A tryptophan on a β-strand is the most distinctive residue of this site on the target, an (S)-ureidoglycine aminohydrolase cupin domain-containing protein from Actinomycetes. The binder is a 64-residue minibinder. Nothing here has been assayed, and all structures and effects on binding are a model's predictions.

Target sequence: MVGDKAVGEVHWVRTTAADEGKTLFIGLWRSDEQTFPYPFNQDETIHVLEGELLVEYPSGEKVTFVAGDIASFTKGTTTTWTVVKPFKKLFVISD

Starting binder sequence: SNKWVRWYGPGASEEFMKKARELRKKYPNDKEKVLKALKKLFLERYGEAEDDYVKVFYELYIRN

Here is the predicted structure of the unmutated complex.
């Protein structure tokens, strides 16, 4: 028994290194309803394709994202994600 | 990758994370050895270890 919990599924588009040894990860992420802590260990930009995501910041502020929304997050913040409706996003993670 | 794969990033247990971080300490200047050992750890724990999955996990949660 592993004891770990899968946090959705990813479909990779790009995982090769960027110039000067930096990373640039691009993919699709999807998930059914769940809640989990989400640390931004690198900058991330998203384009929401389906569903609804609630993001709670350490301040207690909550922001909802729905299909069509584009948002960018700066590394260094740990948030809490609640997938409210089955969710899919395109993401770009970069350093 | 041309298929969906399960992602365990934030869902990885503390036990798994401890083992994974110890690999970096064991091979502090050899990223390729860390990646090779991490892939084995993923295979042992989850029964799968696609290279892109392991590489991204390393960069997001282990490198720093």
């Amino acid at each position: 028994m592993v004891g770990d919990k899968a946090v959705g599924e990813v479909h990779w588009v790009r995982t090769t290194a960027a110039d000067e040894g930096k990373t640039l990860f691009i993919g699709l992420w999807r998930s059914d309803e769940q809640t989990f802590p989400y640390p931004f260990n690198q900058d991330e930009t998203i384009h929401v394709l389906e569903g609804e995501l609630l993001v709670e910041y350490p301040s207690g502020e909550k922001v909802t994202f729905v299909a069509g929304d584009i948002a960018s997050f700066t590394k260094g913040t740990t948030t809490t994600w609640t997938v409210v409706k089955p969710f899919k996003k395109l993401f770009v993670i970069s350093d | 990758s041309n298929k969906w794969v399960r992602w365990y990033g934030p869902g990885a247990s503390e036990e798994f994370m401890k083992k994974a971080r110890e690999l970096r300490k064991k091979y502090p200047n050899d990223k390729e050895k860390v990646l090779k050992a991490l892939k084995k750890l993923f295979l042992e724990r989850y029964g799968e270890a696609e290279d892109d999955y392991v590489k991204v996990f390393y960069e997001l949660y282990i490198r720093n």

In the starting design, the binder's strand pairs with the target's Val7, Gly8 and Val10. The tryptophan, target Trp12, is contacted by binder Ser1, Trp7, Asp52 and Val56, the last two from the third helix. Binder Ser13, Arg45 and Tyr46 gather around Asp4, in the target's N-terminal loop. Each step changes the running best and is compared with it.

## Step 1: Val5Ile + Tyr8Lys + Arg45Leu

This variant is predicted to bind far worse, and the starting design remains the running best. Originally, binder Val5 pairs through its backbone with target Val10, Tyr8 lies against target Lys5 and Ala6, and Arg45 on the second helix forms a salt bridge to target Asp4 and a hydrogen bond to the Val2 backbone. The variant cannot be placed reliably, so its contacts are unknown. Leucine cannot form a salt bridge, and a lysine beside target Lys5 may be repelled, but the effects of the three changes cannot be separated.

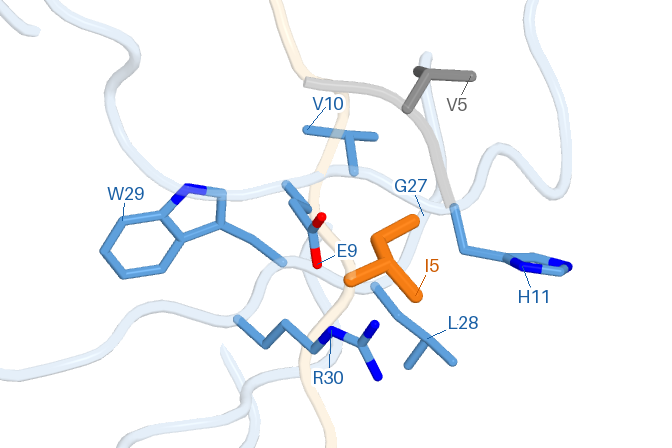
Val5Ile, overlaid on the earlier pose, with the old side chain gray, the new one orange and target residues, including Glu9, Val10 and His11, blue. Throughout, dashed lines are the polar contacts of just the one model drawn; a bond that most other predictions lack is treated as absent in the text.

## Step 2: Ser1Tyr

Predicted binding is reduced, and the change is dropped. Ser1, at the binder's N-terminus, rests against target Trp12. Although tyrosine could in principle stack on an indole ring, no dependable pose emerges for the variant. The terminus may have too little room for a large ring.

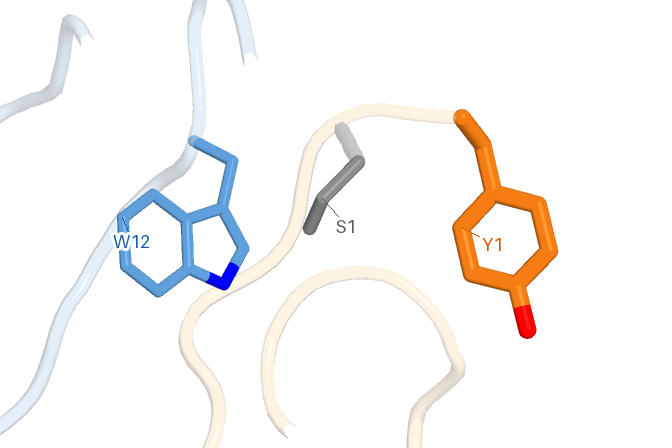
Ser1Tyr beside target Trp12, with the variant overlaid on the earlier pose.

## Step 3: Asn2Phe

Predicted binding is essentially unchanged, so asparagine stays. Asn2, in the binder's opening loop, only grazes target His11. Phenylalanine lies against both His11 and Leu28, and binder Lys3 gains a backbone hydrogen bond to His11. The contacts do not explain why these additions bring no benefit.

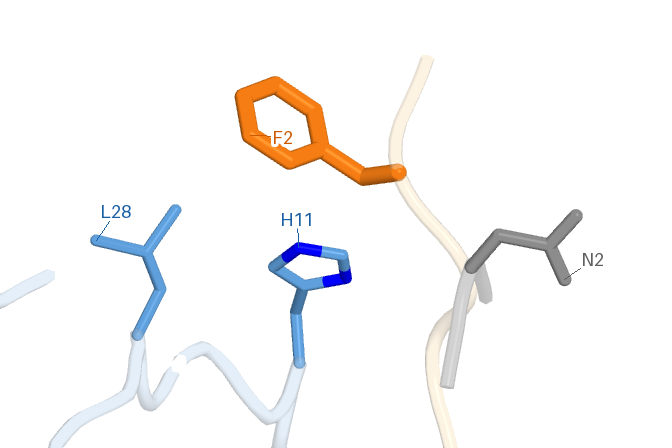
Asn2Phe with target His11 and Leu28, the old binder overlaid on the new pose.

## Step 4: Trp4His + Arg45Lys

The pair ranks far lower and is discarded. Binder Trp4 spreads across target Glu9, Val10, His11, Leu28, Trp29, Arg30 and Lys88, while Arg45 engages target Asp4 and Val2. The variant's placement is too uncertain to yield new contacts. Lysine keeps the positive charge, whereas histidine is smaller and more polar than tryptophan. Loss of the broad indole surface is therefore a plausible cause, though neither change is tested alone.

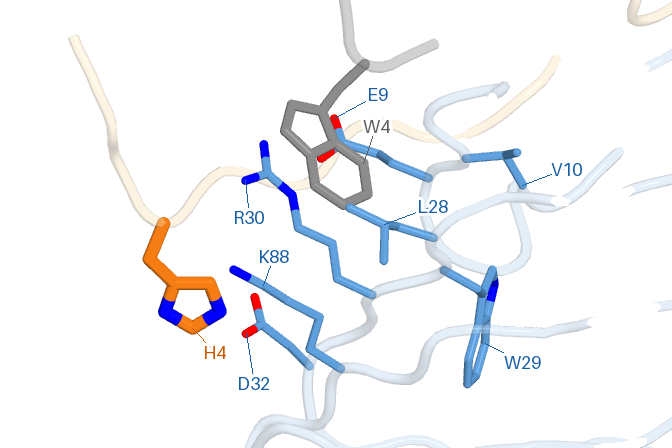
Trp4His, overlaid on the earlier pose, among target residues including Glu9, Val10, Leu28, Trp29, Arg30 and Lys88.

## Step 5: Glu50Asp

This design is predicted to bind better and becomes the running best. Position 50 lies in the loop before the binder's third helix, and both glutamate and aspartate make only marginal contact with target Trp12. The contacts thus leave the gain unexplained. Aspartate often stabilizes turns and the starts of helices, so the benefit may arise within the binder.

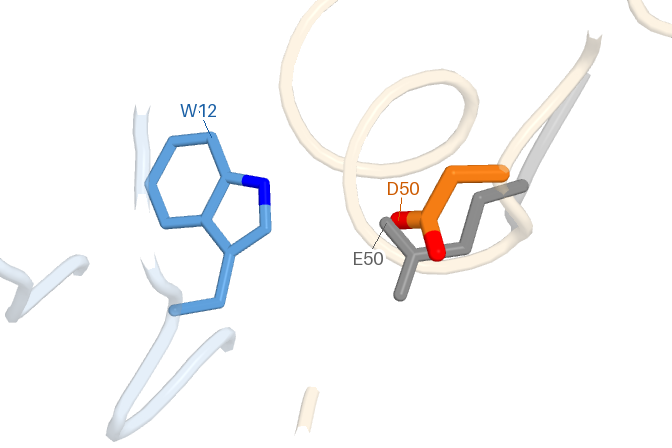
Glu50Asp near target Trp12.

## Step 6: Ala12Thr + Lys31Gln + Val56Ile

Predicted binding is greatly reduced, and none of the three changes is kept. In the running best, binder Ala12 brushes target Asp4, Lys31 on the second helix forms a salt bridge with target Asp19, and Val56 on the third sits against target Trp12, Thr15 and Phe25. No trustworthy pose is obtained for the variant. Glutamine gives up a charge, threonine adds a branch in a loop, and isoleucine could crowd a snug hydrophobic patch. Any of these might contribute.

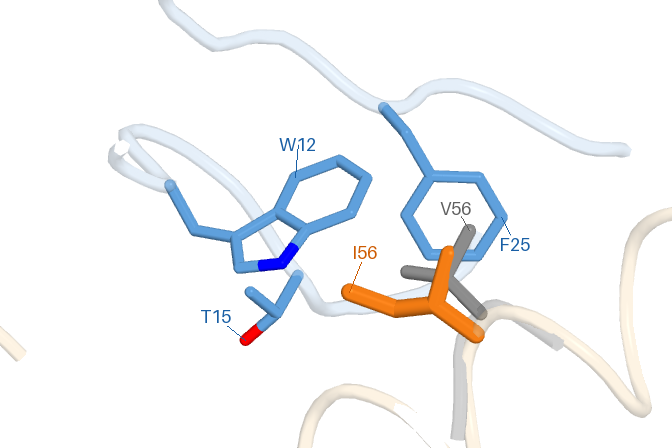
Val56Ile with target Trp12, Thr15 and Phe25.

## Step 7: Ala12Leu

The variant ranks lower, leaving the running best as it is. Where alanine lightly touches target Asp4, leucine lightly touches Gly3 instead. Binder Gly11 loses its backbone hydrogen bond to target Lys5, and Ser13 loses a hydrogen bond to Asp4, while a contact appears between binder Arg63 and target Gly21. In this design, the larger side chain seems to disturb the fit of the target's N-terminal loop without gaining useful packing.

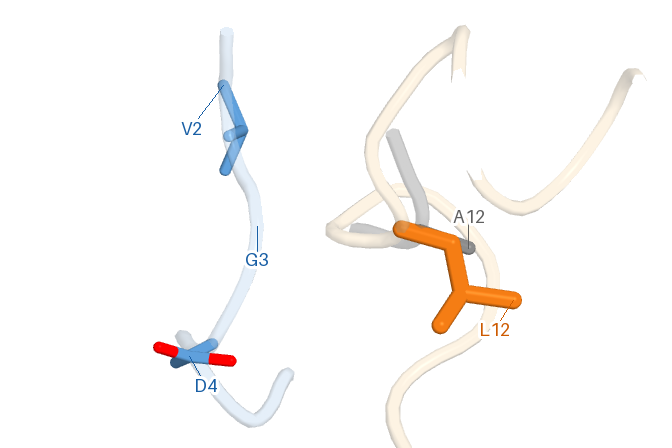
Ala12Leu beside target Val2, Gly3 and Asp4.

## Step 8: Lys3Arg + Tyr46Leu + Tyr53Asn

Together these improve predicted binding, and all three are carried forward. On the binder's third helix, Tyr53 only skims target Trp12, whereas Asn53 hydrogen-bonds to it. Leu46 keeps the packing that Tyr46 makes on target Asp4 but gives up the hydrogen bond. Arg3, like the lysine it replaces, has little contact with target Val10 and His11.

Elsewhere, binder Val5 now packs against target Val10, while the contact of Ser1 with Trp12 and the salt bridge from Arg45 to Asp4 disappear. The new bond to Trp12 is an attractive explanation, but the gain belongs to the set. The design evidently tolerates fewer polar links to Asp4.

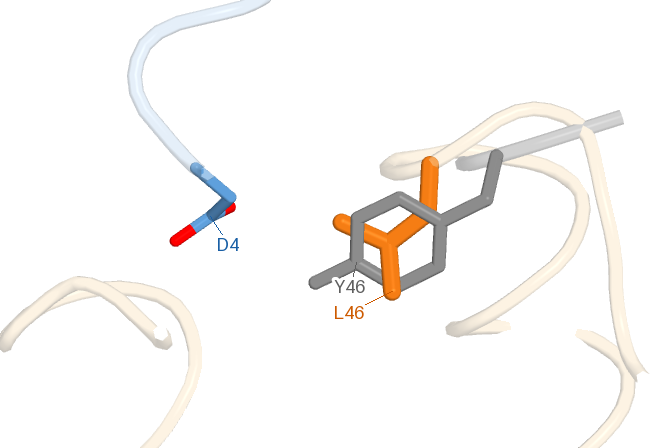
Tyr46Leu next to target Asp4.

## Step 9: Glu32Lys + Arg45Thr

The resulting design ranks higher and takes over as the running best. Both positions are on the binder's second helix. Neither glutamate nor lysine at position 32 makes a lasting contact with the target. Arg45 by now only grazes target Met1 and Asp4, and threonine grazes Asp4 alone, so little is given up. The contacts offer no clear reason for the gain. The charge reversal at position 32 might suit this acidic target at longer range, but it is not isolated.

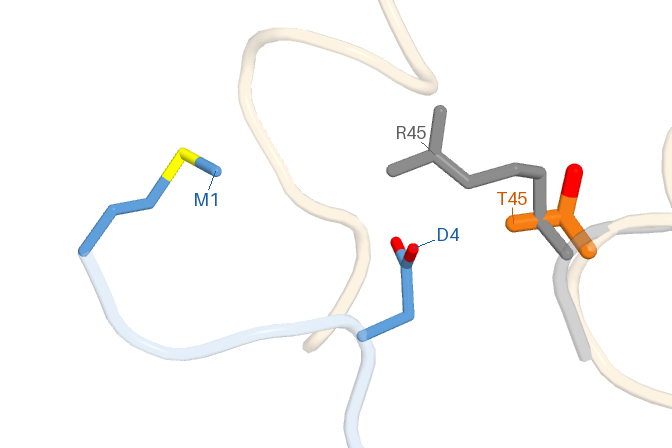
Arg45Thr with target Met1 and Asp4.

## Step 10: Lys31Gln

The variant ranks about level with the running best and is not adopted. Binder Lys31 lies against target Asp19 and forms a salt bridge with it, whereas glutamine scarcely reaches it. The salt bridge between binder Arg63 and target Asp95 is lost too. Both ion pairs appear dispensable here, perhaps because water competes for them. By inference, Lys31Gln is unlikely to be the main cause of the drop in step 6, although the surrounding design has since changed.

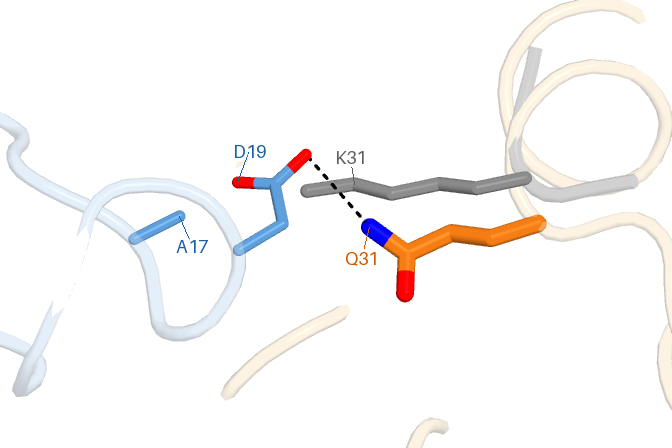
Lys31Gln near target Ala17 and Asp19.

## Step 11: Phe16Tyr + Glu59Asp

This pair is predicted to bind much worse and is set aside. Phe16, on the binder's first helix, rests on target Asp4, but tyrosine holds no stable contact. Glu59, on the third helix, lies along target Ala17 and Phe25 and hydrogen-bonds to the Ala18 backbone, while the shorter aspartate retains only Phe25.

The binder also shifts on the target, with Arg6 leaving target Ala6 and Tyr8 leaving both Lys5 and Ala6. An added hydroxyl and a shortened side chain look conservative, yet contacts are lost at both positions, and either change could drive the shift.

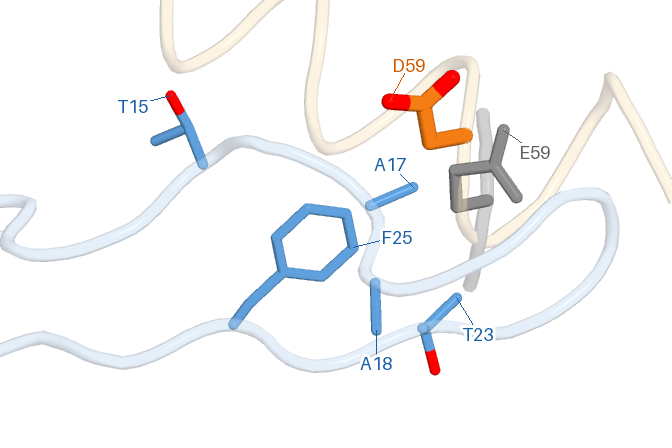
Glu59Asp with target Thr15, Ala17, Ala18, Thr23 and Phe25.

## Step 12: Ala12Leu + Asn53Ser

Predicted binding is improved, and both changes enter the running best. Binder Leu12 now packs against target Asp4, which alanine only brushes. Ser53 preserves the hydrogen bond that asparagine makes to target Trp12, using a smaller side chain.

Ala12Leu alone ranks lower in step 7, so leucine is not favorable in every setting. The intervening changes at binder positions 45 and 46, also near Asp4, may have made room for it. Alternatively, Ser53 may supply the gain.

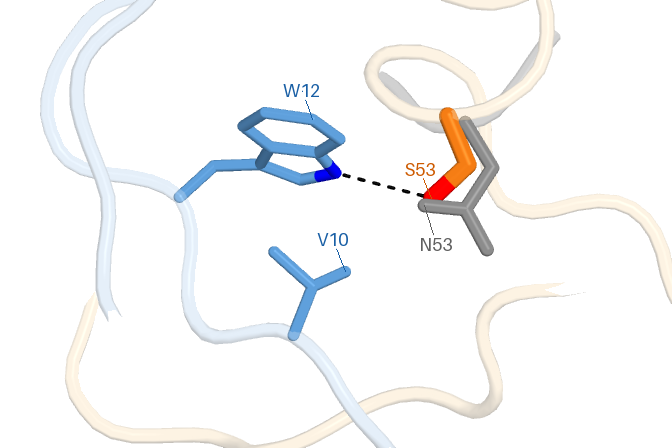
Asn53Ser with target Val10 and Trp12.

## Step 13: Arg3Asp + Asp52Ser

The variant ranks far below the running best and is not kept. Binder Arg3 has only slight contact with target Val10 and His11, whereas Asp52 lies against target Trp12 and Thr15 and hydrogen-bonds to the latter. The variant has no reliable placement. Serine may be too short to do the work of Asp52, or the new negative charge at position 3 may be unfavorable near an acidic target.

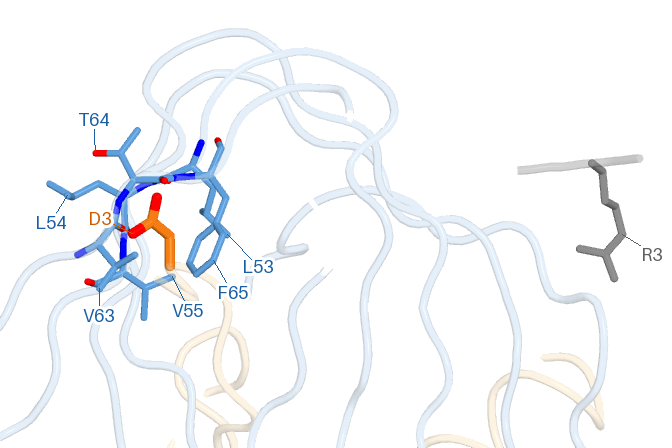
Arg3Asp, overlaid on the earlier pose, with target Leu53, Leu54, Val55, Val63, Thr64 and Phe65 drawn.

## Step 14: Arg3Gly + Pro10Tyr + Ser53Asn

This combination is predicted to bind worse, so the running best stands. The changed binder residues keep their partners on the target. Gly3 grazes Val10 and His11, Tyr10 meets Val7, Phe36 and Tyr38 as proline does, and Asn53 still hydrogen-bonds to Trp12. Further away, binder Leu60 loses contact with target Ile93. Removing a proline and adding a glycine could loosen the binder's loops, and the result also fits a preference for Ser53, but the contacts do not distinguish these readings.

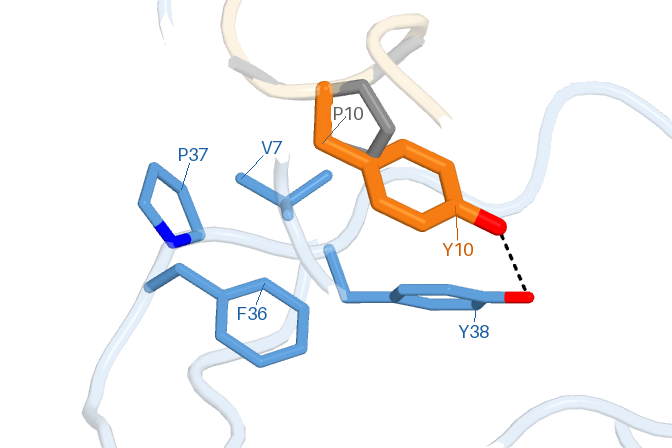
Pro10Tyr with target Val7, Phe36, Pro37 and Tyr38.

## Step 15: Tyr8Ser + Leu12Glu + Asp52Trp

Predicted binding falls sharply, and the changes are discarded. All three alter existing contacts, those of binder Tyr8 with target Lys5 and Ala6, Leu12 with Asp4, and Asp52 with Trp12 and Thr15. Where the variant sits is uncertain. Serine removes an aromatic surface, glutamate puts a like charge beside Asp4, and tryptophan replaces a compact hydrogen-bond acceptor with a bulky ring. Each is a plausible liability.

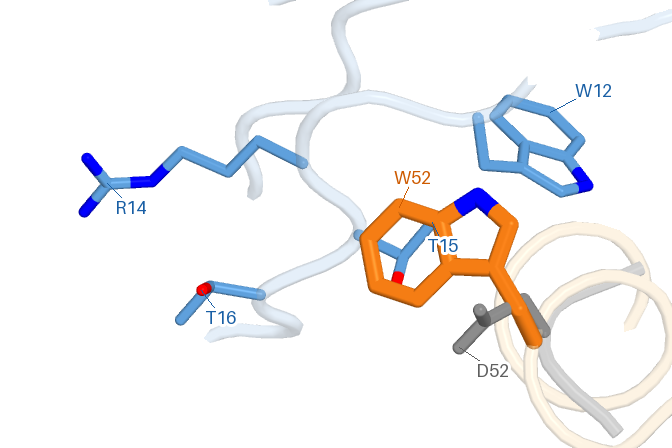
Asp52Trp, overlaid on the earlier pose, with target Trp12, Arg14, Thr15 and Thr16.

## Step 16: Leu12Phe

The variant ranks lower, and leucine is retained. Binder Leu12 sits against target Asp4, but phenylalanine hardly touches it. Binder Tyr8 picks up a contact with Asp4, while Pro10 loses target Tyr38, and Lys55 and Glu59 both lose target Ala17. The rigid ring appears to fit less well than leucine and may tilt the binder enough to loosen distant contacts.

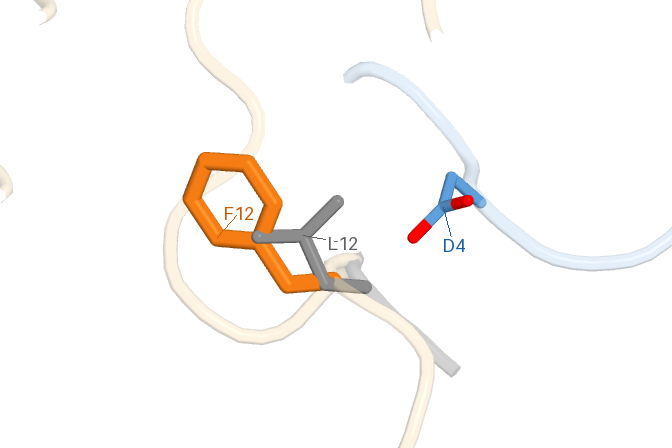
Leu12Phe beside target Asp4.

## The overall best design

The design from step 12 is the best overall. It ranks far higher than the start, and its interface is predicted with confidence. Relative to the start, it carries Lys3Arg + Ala12Leu + Glu32Lys + Arg45Thr + Tyr46Leu + Glu50Asp + Tyr53Ser.

Final binder sequence: SNRWVRWYGPGLSEEFMKKARELRKKYPNDKKKVLKALKKLFLETLGEADDDSVKVFYELYIRN

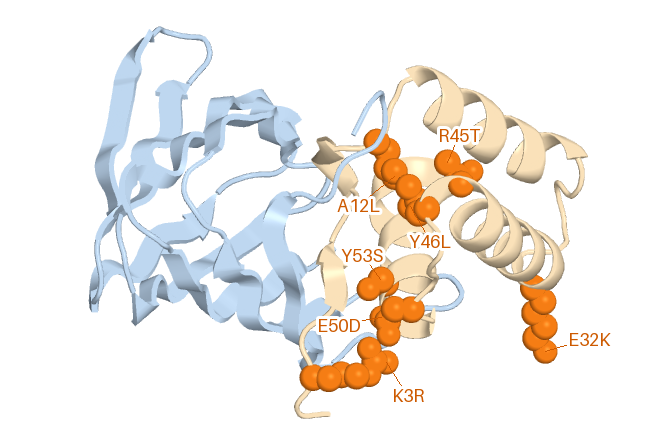
The final complex, with the target pale blue, the binder pale orange and the side chains that differ from the start as orange spheres.

## What the target wants from a binder

The predictions favor backbone pairing of binder Val5, Trp7 and Gly11 with target Val10, Val7, Gly8 and Lys5. Flanking this pairing are a large aromatic at binder position 4, Tyr8 against target Lys5 and Ala6, and Pro10 against Val7, Phe36 and Tyr38.

Around target Trp12 and Thr15, the favored design offers hydrophobic Trp7 and Val56, a small hydrogen-bonding residue at position 53, and polar Asp52 and Lys55. Further along, the long Glu59 and nonpolar Leu60 cover target Phe25. Target Asp4 receives hydrogen bonds from Ser13 and packing from Leu12, Phe16 and Leu46. Most of these preferences rest on retained contacts or grouped changes.

Single changes support aspartate over glutamate at binder position 50, and argue against tyrosine at position 1 and phenylalanine at position 12, where even leucine depends on context. Replacing Trp4, Tyr8, Phe16, Asp52, Val56 or Glu59 is best avoided, since each was replaced only in combinations predicted to bind far worse. Salt bridges to target Asp4, Asp19 and Asp95 appear optional, and extra packing at binder position 2 brings no predicted gain.